User: What surface does this minibinder cover on its target, a halobacterial output domain-containing protein from Halobacteriales?

Target: MPVTSAEALTEFLRDRVGDHLRSVIYYDDSGGDVLYVRDDVEDEYTDEDIEQVVRDVRLEAVEKPHQESLYEHGPLNATIRCFGEAVEMHFPHDETSGTAVALDGEVFAIHNTFIGQCMDVMDD

Starting binder: MSEEDKKFLKLAKVASEIVIEELEEGEDEEEKIRIAKRAFVTLAAYAKRMKLKGLPSEFVDSFNEVLKYIFEGDLDNLLKETKKLYNILTN

Predicted structure:
């Protein structure tokens, strides 16, 4: 079931953001599955780099209950990290599985997102 | 054992898997310690905040030894003890 949700997300993203979708990785107890990777991203990243990304998001899932207990805002449903050239999103499904998505950083400007607007205000 | 205790043990199992993998496959000793701290010290903070009381004594003893070896930077014993912890959690 969770991998089916990640496949549905992949199709949604390919339709919605096109070539700005960099990658979609599903992971579980067995490791990571690359559901989609854009050709230039694939040329740029080794299998070891991908394994390190999977390890990082699995560690985020281990930290999730602590974050929930610290902030008391209910379940932590997703994390978003906005880098200069990319946006990384993580959707934990349970303690051992989740979906990691990378987008081109400019997707915020193209889609006029609220977080993109906030970042624009802080720029000179 | 409470539901929170059971959840904690499941998280500790995942943390053990991650740390064992890093210790066996990683190349950077500082990164190994950083990842182990991120996993187990975070869990220790969570257990304290939730005031967990029903954790098995064998698990607690091993978990505390893992924390000790992280603090000491003793990678060989950290690997041995994390594997022991994993066995406790899978048996």
């Amino acid at each position: 079931m969770p991998v089916t949700s990640a496949e549905a997300l992949t199709e949604f993203l390919r339709d919605r953001v096109g070539d700005h979708l960099r990658s979609v990785i599903y992971y579980d107890d067995s490791g990571g599955d690359v559901l989609y990777v854009r050709d230039d991203v694939e040329d740029e990243y080794t299998d070891e780099d991908i394994e390190q990304v999977v390890r990082d998001v699995r560690l985020e899932a281990v930290e999730k209950p602590h974050q929930e207990s610290l902030y008391e805002h209910g379940p932590l449903n997703a994390t978003i990290r906005c880098f200069g050239e990319a946006v990384e999103m993580h959707f934990p499904h349970d303690e051992t599985s989740g979906t990691a998505v990378a987008l081109d950083g400019e997707v915020f400007a193209i889609h006029n997102t609220f977080i993109g607007q906030c970042m624009d205000v802080m720029d000179d | 054992m409470s539901e929170e205790d059971k959840k904690f043990l499941k998280l500790a199992k995942v943390a053990s898997e991650i740390v064992i993998e890093e210790l066996e496959e990683g190349e950077d000793e500082e990164e190994k310690i950083r990842i182990a701290k991120r996993a187990f010290v975070t869990l220790a903070a969570y257990a304290k905040r939730m005031k967990l009381k029903g954790l098995p004594s064998e698990f607690v003893d091993s978990f505390n030894e893992v924390l000790k070896y992280i603090f000491e930077g003793d990678l060989d014993n950290l690997l041995k003890e994390t594997k022991k912890l994993y066995n406790i959690l899978t048996n």

Expert: A mostly helical face, where target Leu59, Val62 and Pro65 lie among charged residues, including Arg55, Asp56, Arg58, Glu63 and, on a loop, Glu95. All structures and outcomes here are computed, not measured.

User: Is p.Lys10Glu + p.Tyr46Asn + p.Gly73Glu predicted to strengthen binding? Binder Lys10 pairs with target Glu95, Tyr46 covers target Pro65, His66 and Ser69, and Gly73 has no lasting contact.

Expert: No, to weaken it, and no reliable pose emerges. Charge repulsion and the missing ring may both contribute.

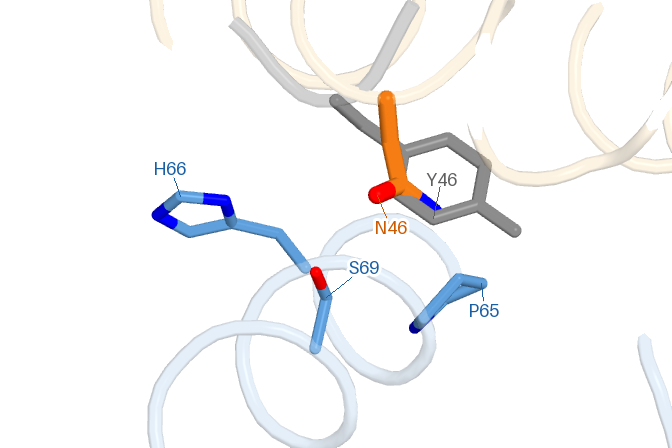
Binder p.Tyr46Asn beside target Pro65, His66 and Ser69, with the old side chain gray, the new orange and the target blue. Throughout, dashed lines are the polar contacts of just the one model drawn; only those that persist from model to model count as bonds in the text.

User: Might p.Leu11His + p.Glu17Lys + p.Ile18Glu be expected to bind more poorly? The old residues meet, respectively, target Pro65 and Glu95; Arg58; and Arg55, Arg58 and Leu59.

Expert: Yes, poorer binding is expected. Placement is uncertain, but the polar replacements plausibly spoil packing while lysine repels target Arg58.

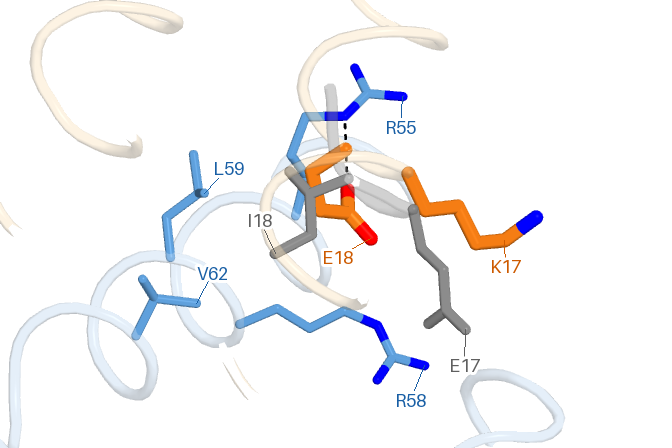
p.Ile18Glu + p.Glu17Lys near target Arg55, Arg58 and Leu59.

User: Is p.Thr42Asn + p.Ala45Ser + p.Arg49Leu modelled to bind less or more avidly? Binder Thr42 contacts target Glu63 and His66, Ala45 grazes that histidine, and Arg49 meets target Ser69 and Leu70.

Expert: Less avidly, in the model, with no dependable pose to explain why.

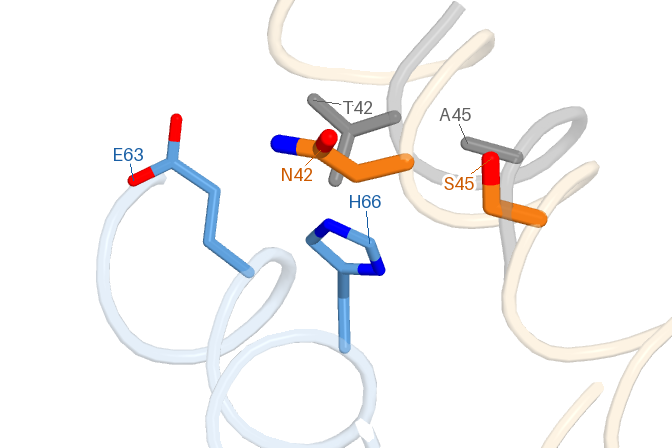
p.Thr42Asn + p.Ala45Ser near target Glu63 and His66.

User: Is p.Leu11Tyr + p.Tyr46Trp, changing residues that both rest on target Pro65, a stronger predicted binder?

Expert: No, it is predicted to bind about as well. Binder Tyr11 adds target Val62, while Trp46 keeps target Pro65 and His66 but loses Ser69. Aromatic rings seem tolerated at both positions.

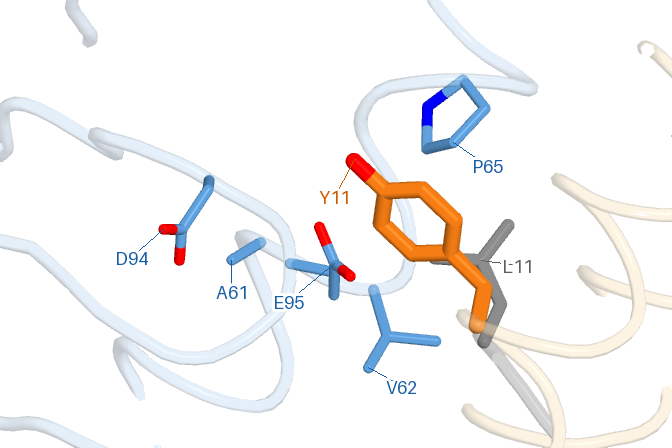
p.Leu11Tyr near target Val62, Pro65 and Glu95.

User: Would you expect poorer binding from p.Arg38Ser + p.Tyr46Arg? Besides the ring on target Pro65, this replaces an arginine bridging target Asp56 and Glu63.

Expert: Yes, poorer binding is expected, without a settled pose. Serine cannot form those salt bridges, though losing the ring may also matter.

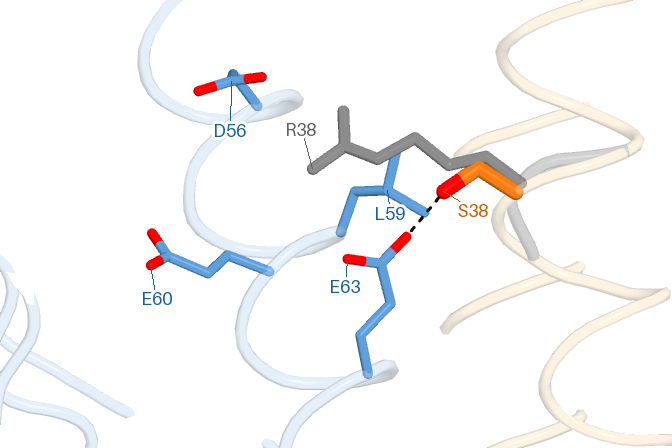
p.Arg38Ser near target Asp56 and Glu63.

User: Does predicted affinity fall or rise with p.Glu21Lys + p.Arg38Met + p.Ala45Gln? Binder Glu21 pairs with target Arg55, Arg38 with those acids, and Ala45 skims target His66.

Expert: It is predicted to fall, and the geometry is unclear. Charge matching probably suffers, since methionine is neutral and lysine repels arginine.

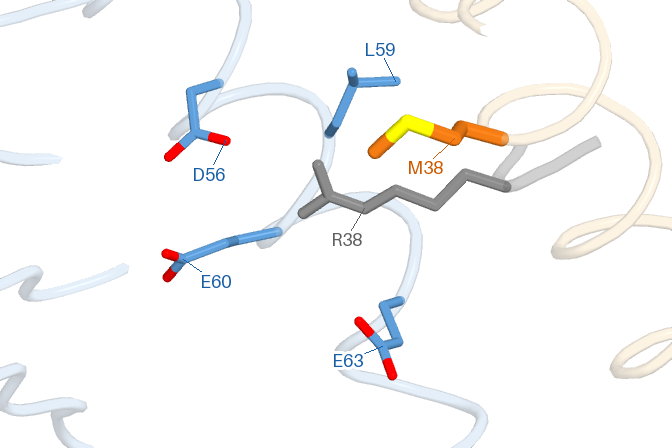
p.Arg38Met near target Asp56, Leu59 and Glu63.

User: Is p.Glu22Gln + p.Met50Thr computed to be stronger? Binder Glu22 pairs with target Arg55, and Met50 brushes target Ser69.

Expert: No, computed binding is similar. Binder Thr50 stays marginal, and Gln22 hydrogen-bonds to target Arg55, suggesting the charge is dispensable.

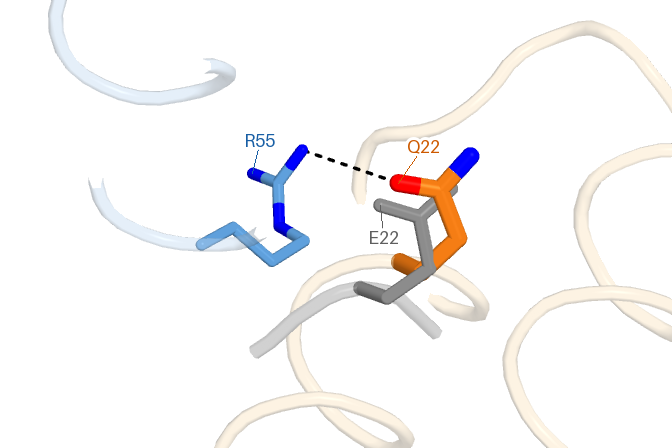
p.Glu22Gln near target Arg55.

User: Might p.Lys7Arg + p.Leu11Ile + p.Leu43Ser lower predicted affinity? Binder Lys7 and Leu11 lie against target Pro65, and Leu43 against target Val62.

Expert: No; similar binding is expected. Binder Arg7 pairs with target Glu68 and Glu95 but nears Lys64. Binder Ile11 gains target Val62 as Ser43 nearly leaves it, so gains and losses may cancel.

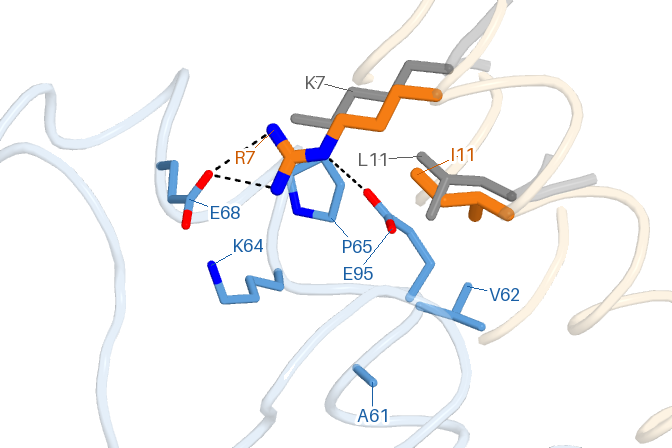
p.Lys7Arg + p.Leu11Ile near target Val62, Pro65, Glu68 and Glu95.

User: Is p.Ile35Val + p.Thr90Ser modelled to bind less or more avidly? Binder Ile35 leans on target Leu59; Thr90 has no regular partner.

Expert: About equally, by prediction. Binder Ser90 stays unengaged and Val35 scarcely reaches target Leu59, so that packing seems optional.

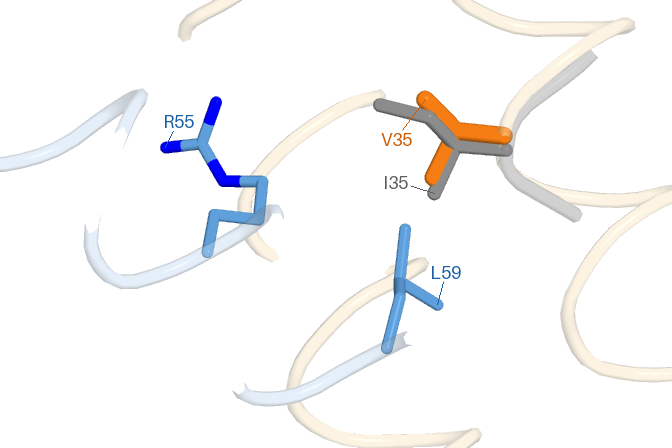
p.Ile35Val near target Arg55 and Leu59.

User: Is p.Ile18Val + p.Ala45Lys predicted to bind more strongly than the parent sequence, still the starting binder? Its Ile18 sits against target Arg55, Arg58 and Leu59, and Ala45 grazes target His66.

Expert: Yes, stronger in the prediction, and this becomes the parent sequence. Binder Val18 keeps target Arg58 and Leu59, while Lys45 remains peripheral. Binder Val14 gains target Arg58 and Ala15 gains target Val62, so the smaller valine perhaps lets the helix settle closer.

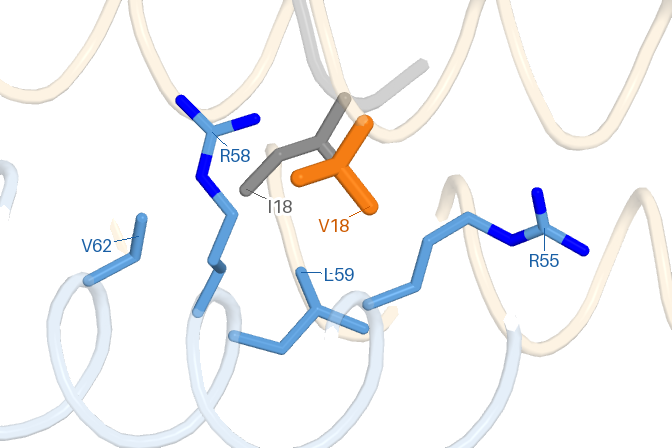
p.Ile18Val near target Arg55, Arg58 and Leu59.

User: Might p.Lys10Val + p.Ile35Thr + p.Ala39Gly be expected to bind more poorly? Binder Lys10 touches target Glu95, Ile35 meets target Leu59, and Ala39 skims target Leu59 and Val62.

Expert: No; better binding is expected, and all three carry forward. Binder Val10 still meets target Glu95, while Thr35 and Gly39 make only glancing contact. Reduced bulk may help, but the contacts don't explain the gain.

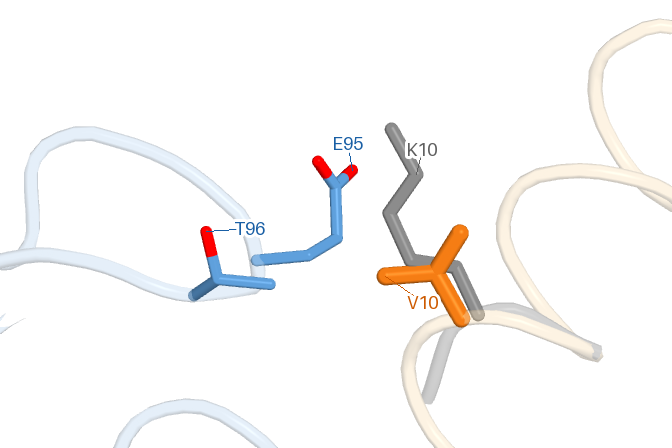
p.Lys10Val near target Glu95 and Thr96.

User: Is p.Glu17Asp + p.Glu21Gln computed to bind less or more avidly? Binder Glu17 pairs with target Arg58 near target Asp29, and Glu21 with target Arg55.

Expert: More avidly, as computed, making this the parent sequence. Binder Asp17 keeps the salt bridge, Gln21 loosens its contact, and Arg49 adds a hydrogen bond to target Ser69. The shorter acid probably eases repulsion from target Asp29.

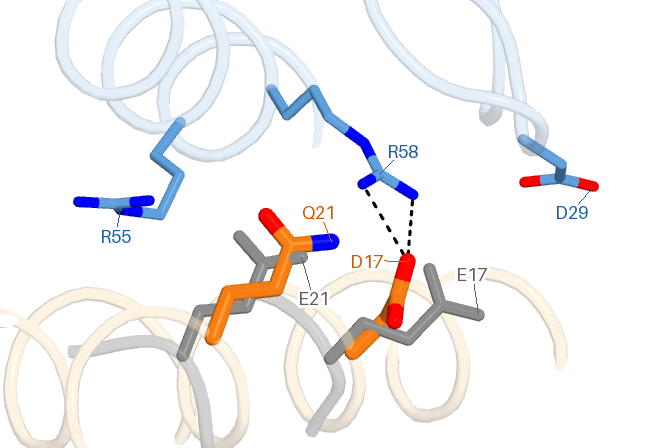
p.Glu17Asp + p.Glu21Gln near target Asp29, Arg55 and Arg58.

User: Is p.Asp17Trp + p.Val18Leu + p.Tyr46Gln a stronger predicted binder? Binder Asp17 and Val18 both engage target Arg58, and Tyr46 covers target Pro65, His66 and Ser69.

Expert: No, it is predicted to be far weaker. Binder Trp17 loses the salt bridge, Leu18 keeps valine's partners, and Gln46 hydrogen-bonds to target Ser69 but leaves His66. The missing acid and tyrosine ring are plausible causes.

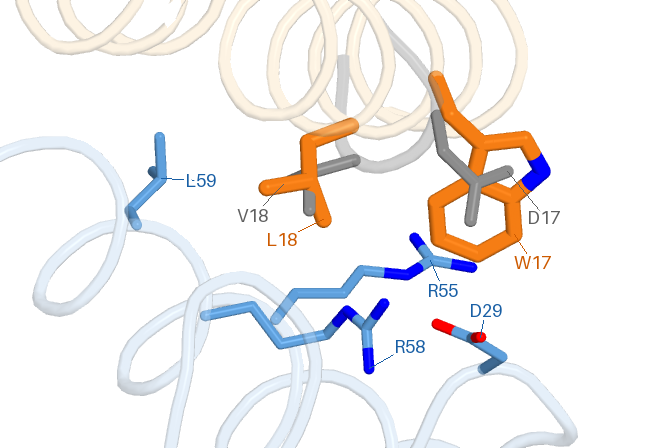
p.Val18Leu + p.Asp17Trp near target Arg55, Arg58 and Leu59.

User: Would you expect poorer binding from p.Val10Arg + p.Val14Ala + p.Thr35Ile? Binder Val10 meets target Glu95, Val14 nestles among target Arg58, Val62 and Thr96, and Thr35 brushes target Leu59.

Expert: Yes, much poorer binding is expected. Binder Arg10 pairs with target Glu95 and Ile35 regains target Leu59, but Ala14 hardly reaches its neighbours. That lost packing may outweigh the gains.

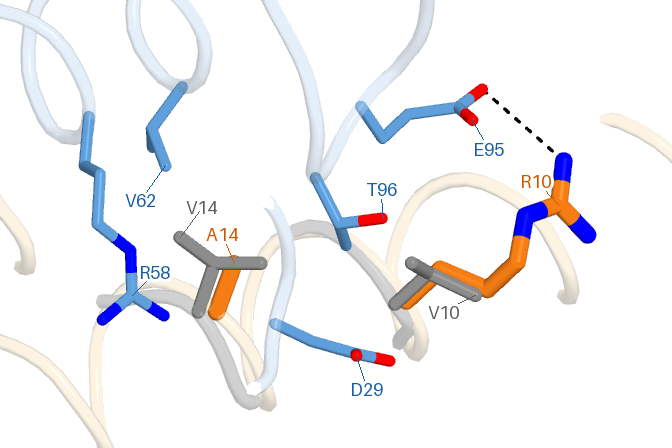
p.Val14Ala + p.Val10Arg near target Arg58, Val62 and Glu95.

User: Does modelled affinity fall or rise with p.Glu25Tyr + p.Tyr46Asn + p.Arg49Tyr? Binder Glu25 pairs with target Arg55, Tyr46 covers target Pro65 and His66, and Arg49 holds target Ser69 and Leu70.

Expert: Modelled affinity falls. Binder Asn46 hydrogen-bonds to the target backbone, but Tyr25 loses the salt bridge, and Tyr49 gives up target Leu70 and the hydrogen bonds to Ser69. The new bonds apparently cannot compensate.

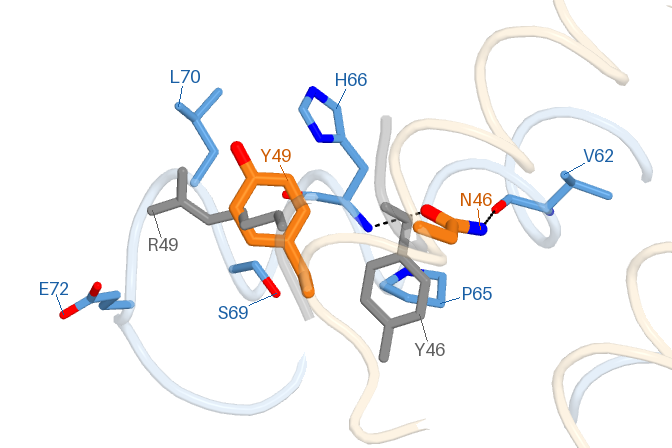
p.Tyr46Asn + p.Arg49Tyr near target Pro65, His66, Ser69 and Leu70.

User: Is p.Val18Trp + p.Arg38Glu predicted to be stronger? Both old residues touch target Leu59, and the arginine bridges target Asp56 and Glu63.

Expert: No, far weaker by prediction, with no trustworthy pose. Tryptophan probably crowds the target helix while glutamate faces like charges.

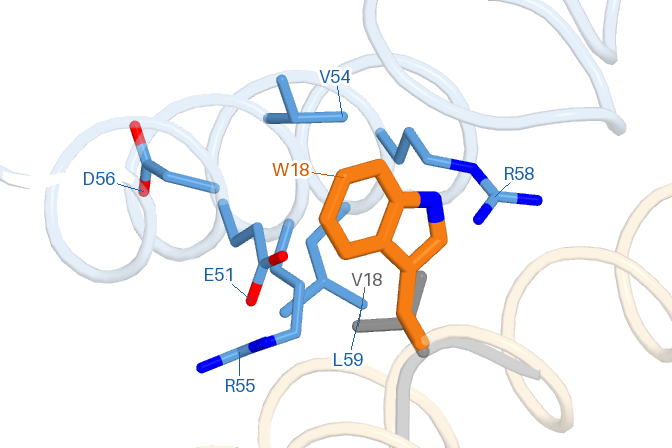
p.Val18Trp, overlaid on the parent sequence's pose, near target Arg55, Arg58 and Leu59.

User: Might p.Asp5Glu + p.Phe8Val + p.Glu22Val be expected to bind more poorly? Only binder Glu22 has a steady partner, target Arg55.

Expert: No; better binding is expected, and the substitutions stay. Binder Glu5 and Val8 remain unengaged. Binder Val22 only grazes target Arg55, which Gln21 now hydrogen-bonds, while binder Lys7 and Leu11 gain target Pro65 and Val62, respectively. The helix may sit better, though no single substitution can be credited.

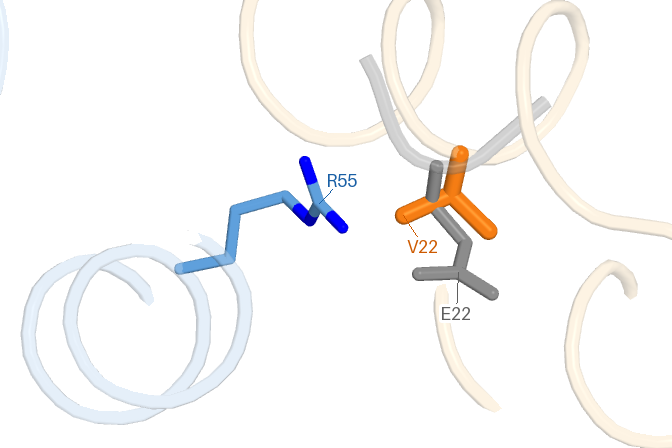
p.Glu22Val near target Arg55.

User: Which design is best overall, and what does this target want?

Expert: This last design has a confidently modelled interface and is predicted to bind far better than the start: MSEEEKKVLVLAKVASDVVIQVLEEGEDEEEKIRTAKRGFVTLAKYAKRMKLKGLPSEFVDSFNEVLKYIFEGDLDNLLKETKKLYNILTN

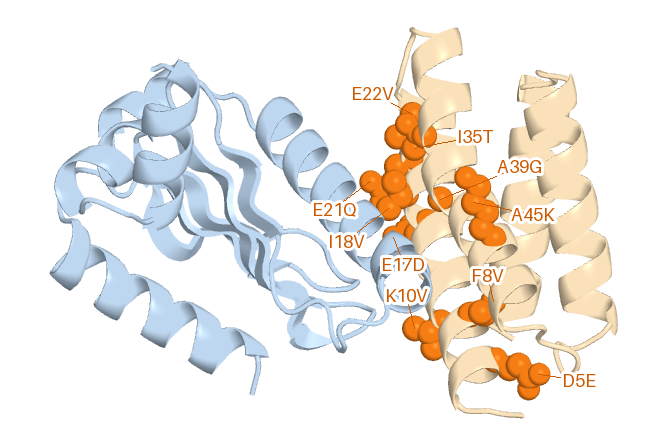
The final complex, target pale blue and binder pale orange, with side chains that differ from the start as orange spheres.

The predictions favor compact hydrophobic side chains at binder positions 14 and 18, against target Arg58, Leu59 and Val62, with room for a larger one at 11. They favor a short acid at 17 for target Arg58, arginine at 38 for target Asp56 and Glu63, an aromatic ring at 46 over target Pro65 and His66, and arginine at 49 along target Ser69 and Leu70. Binder positions 21 and 22 need not be charged.

Because the substitutions come in groups, these preferences are inferences. On that basis, the predictions argue against shrinking binder position 14 to alanine, putting bulk or charge at 18, and removing the acid at 17, the arginines at 38 and 49, or the ring at 46.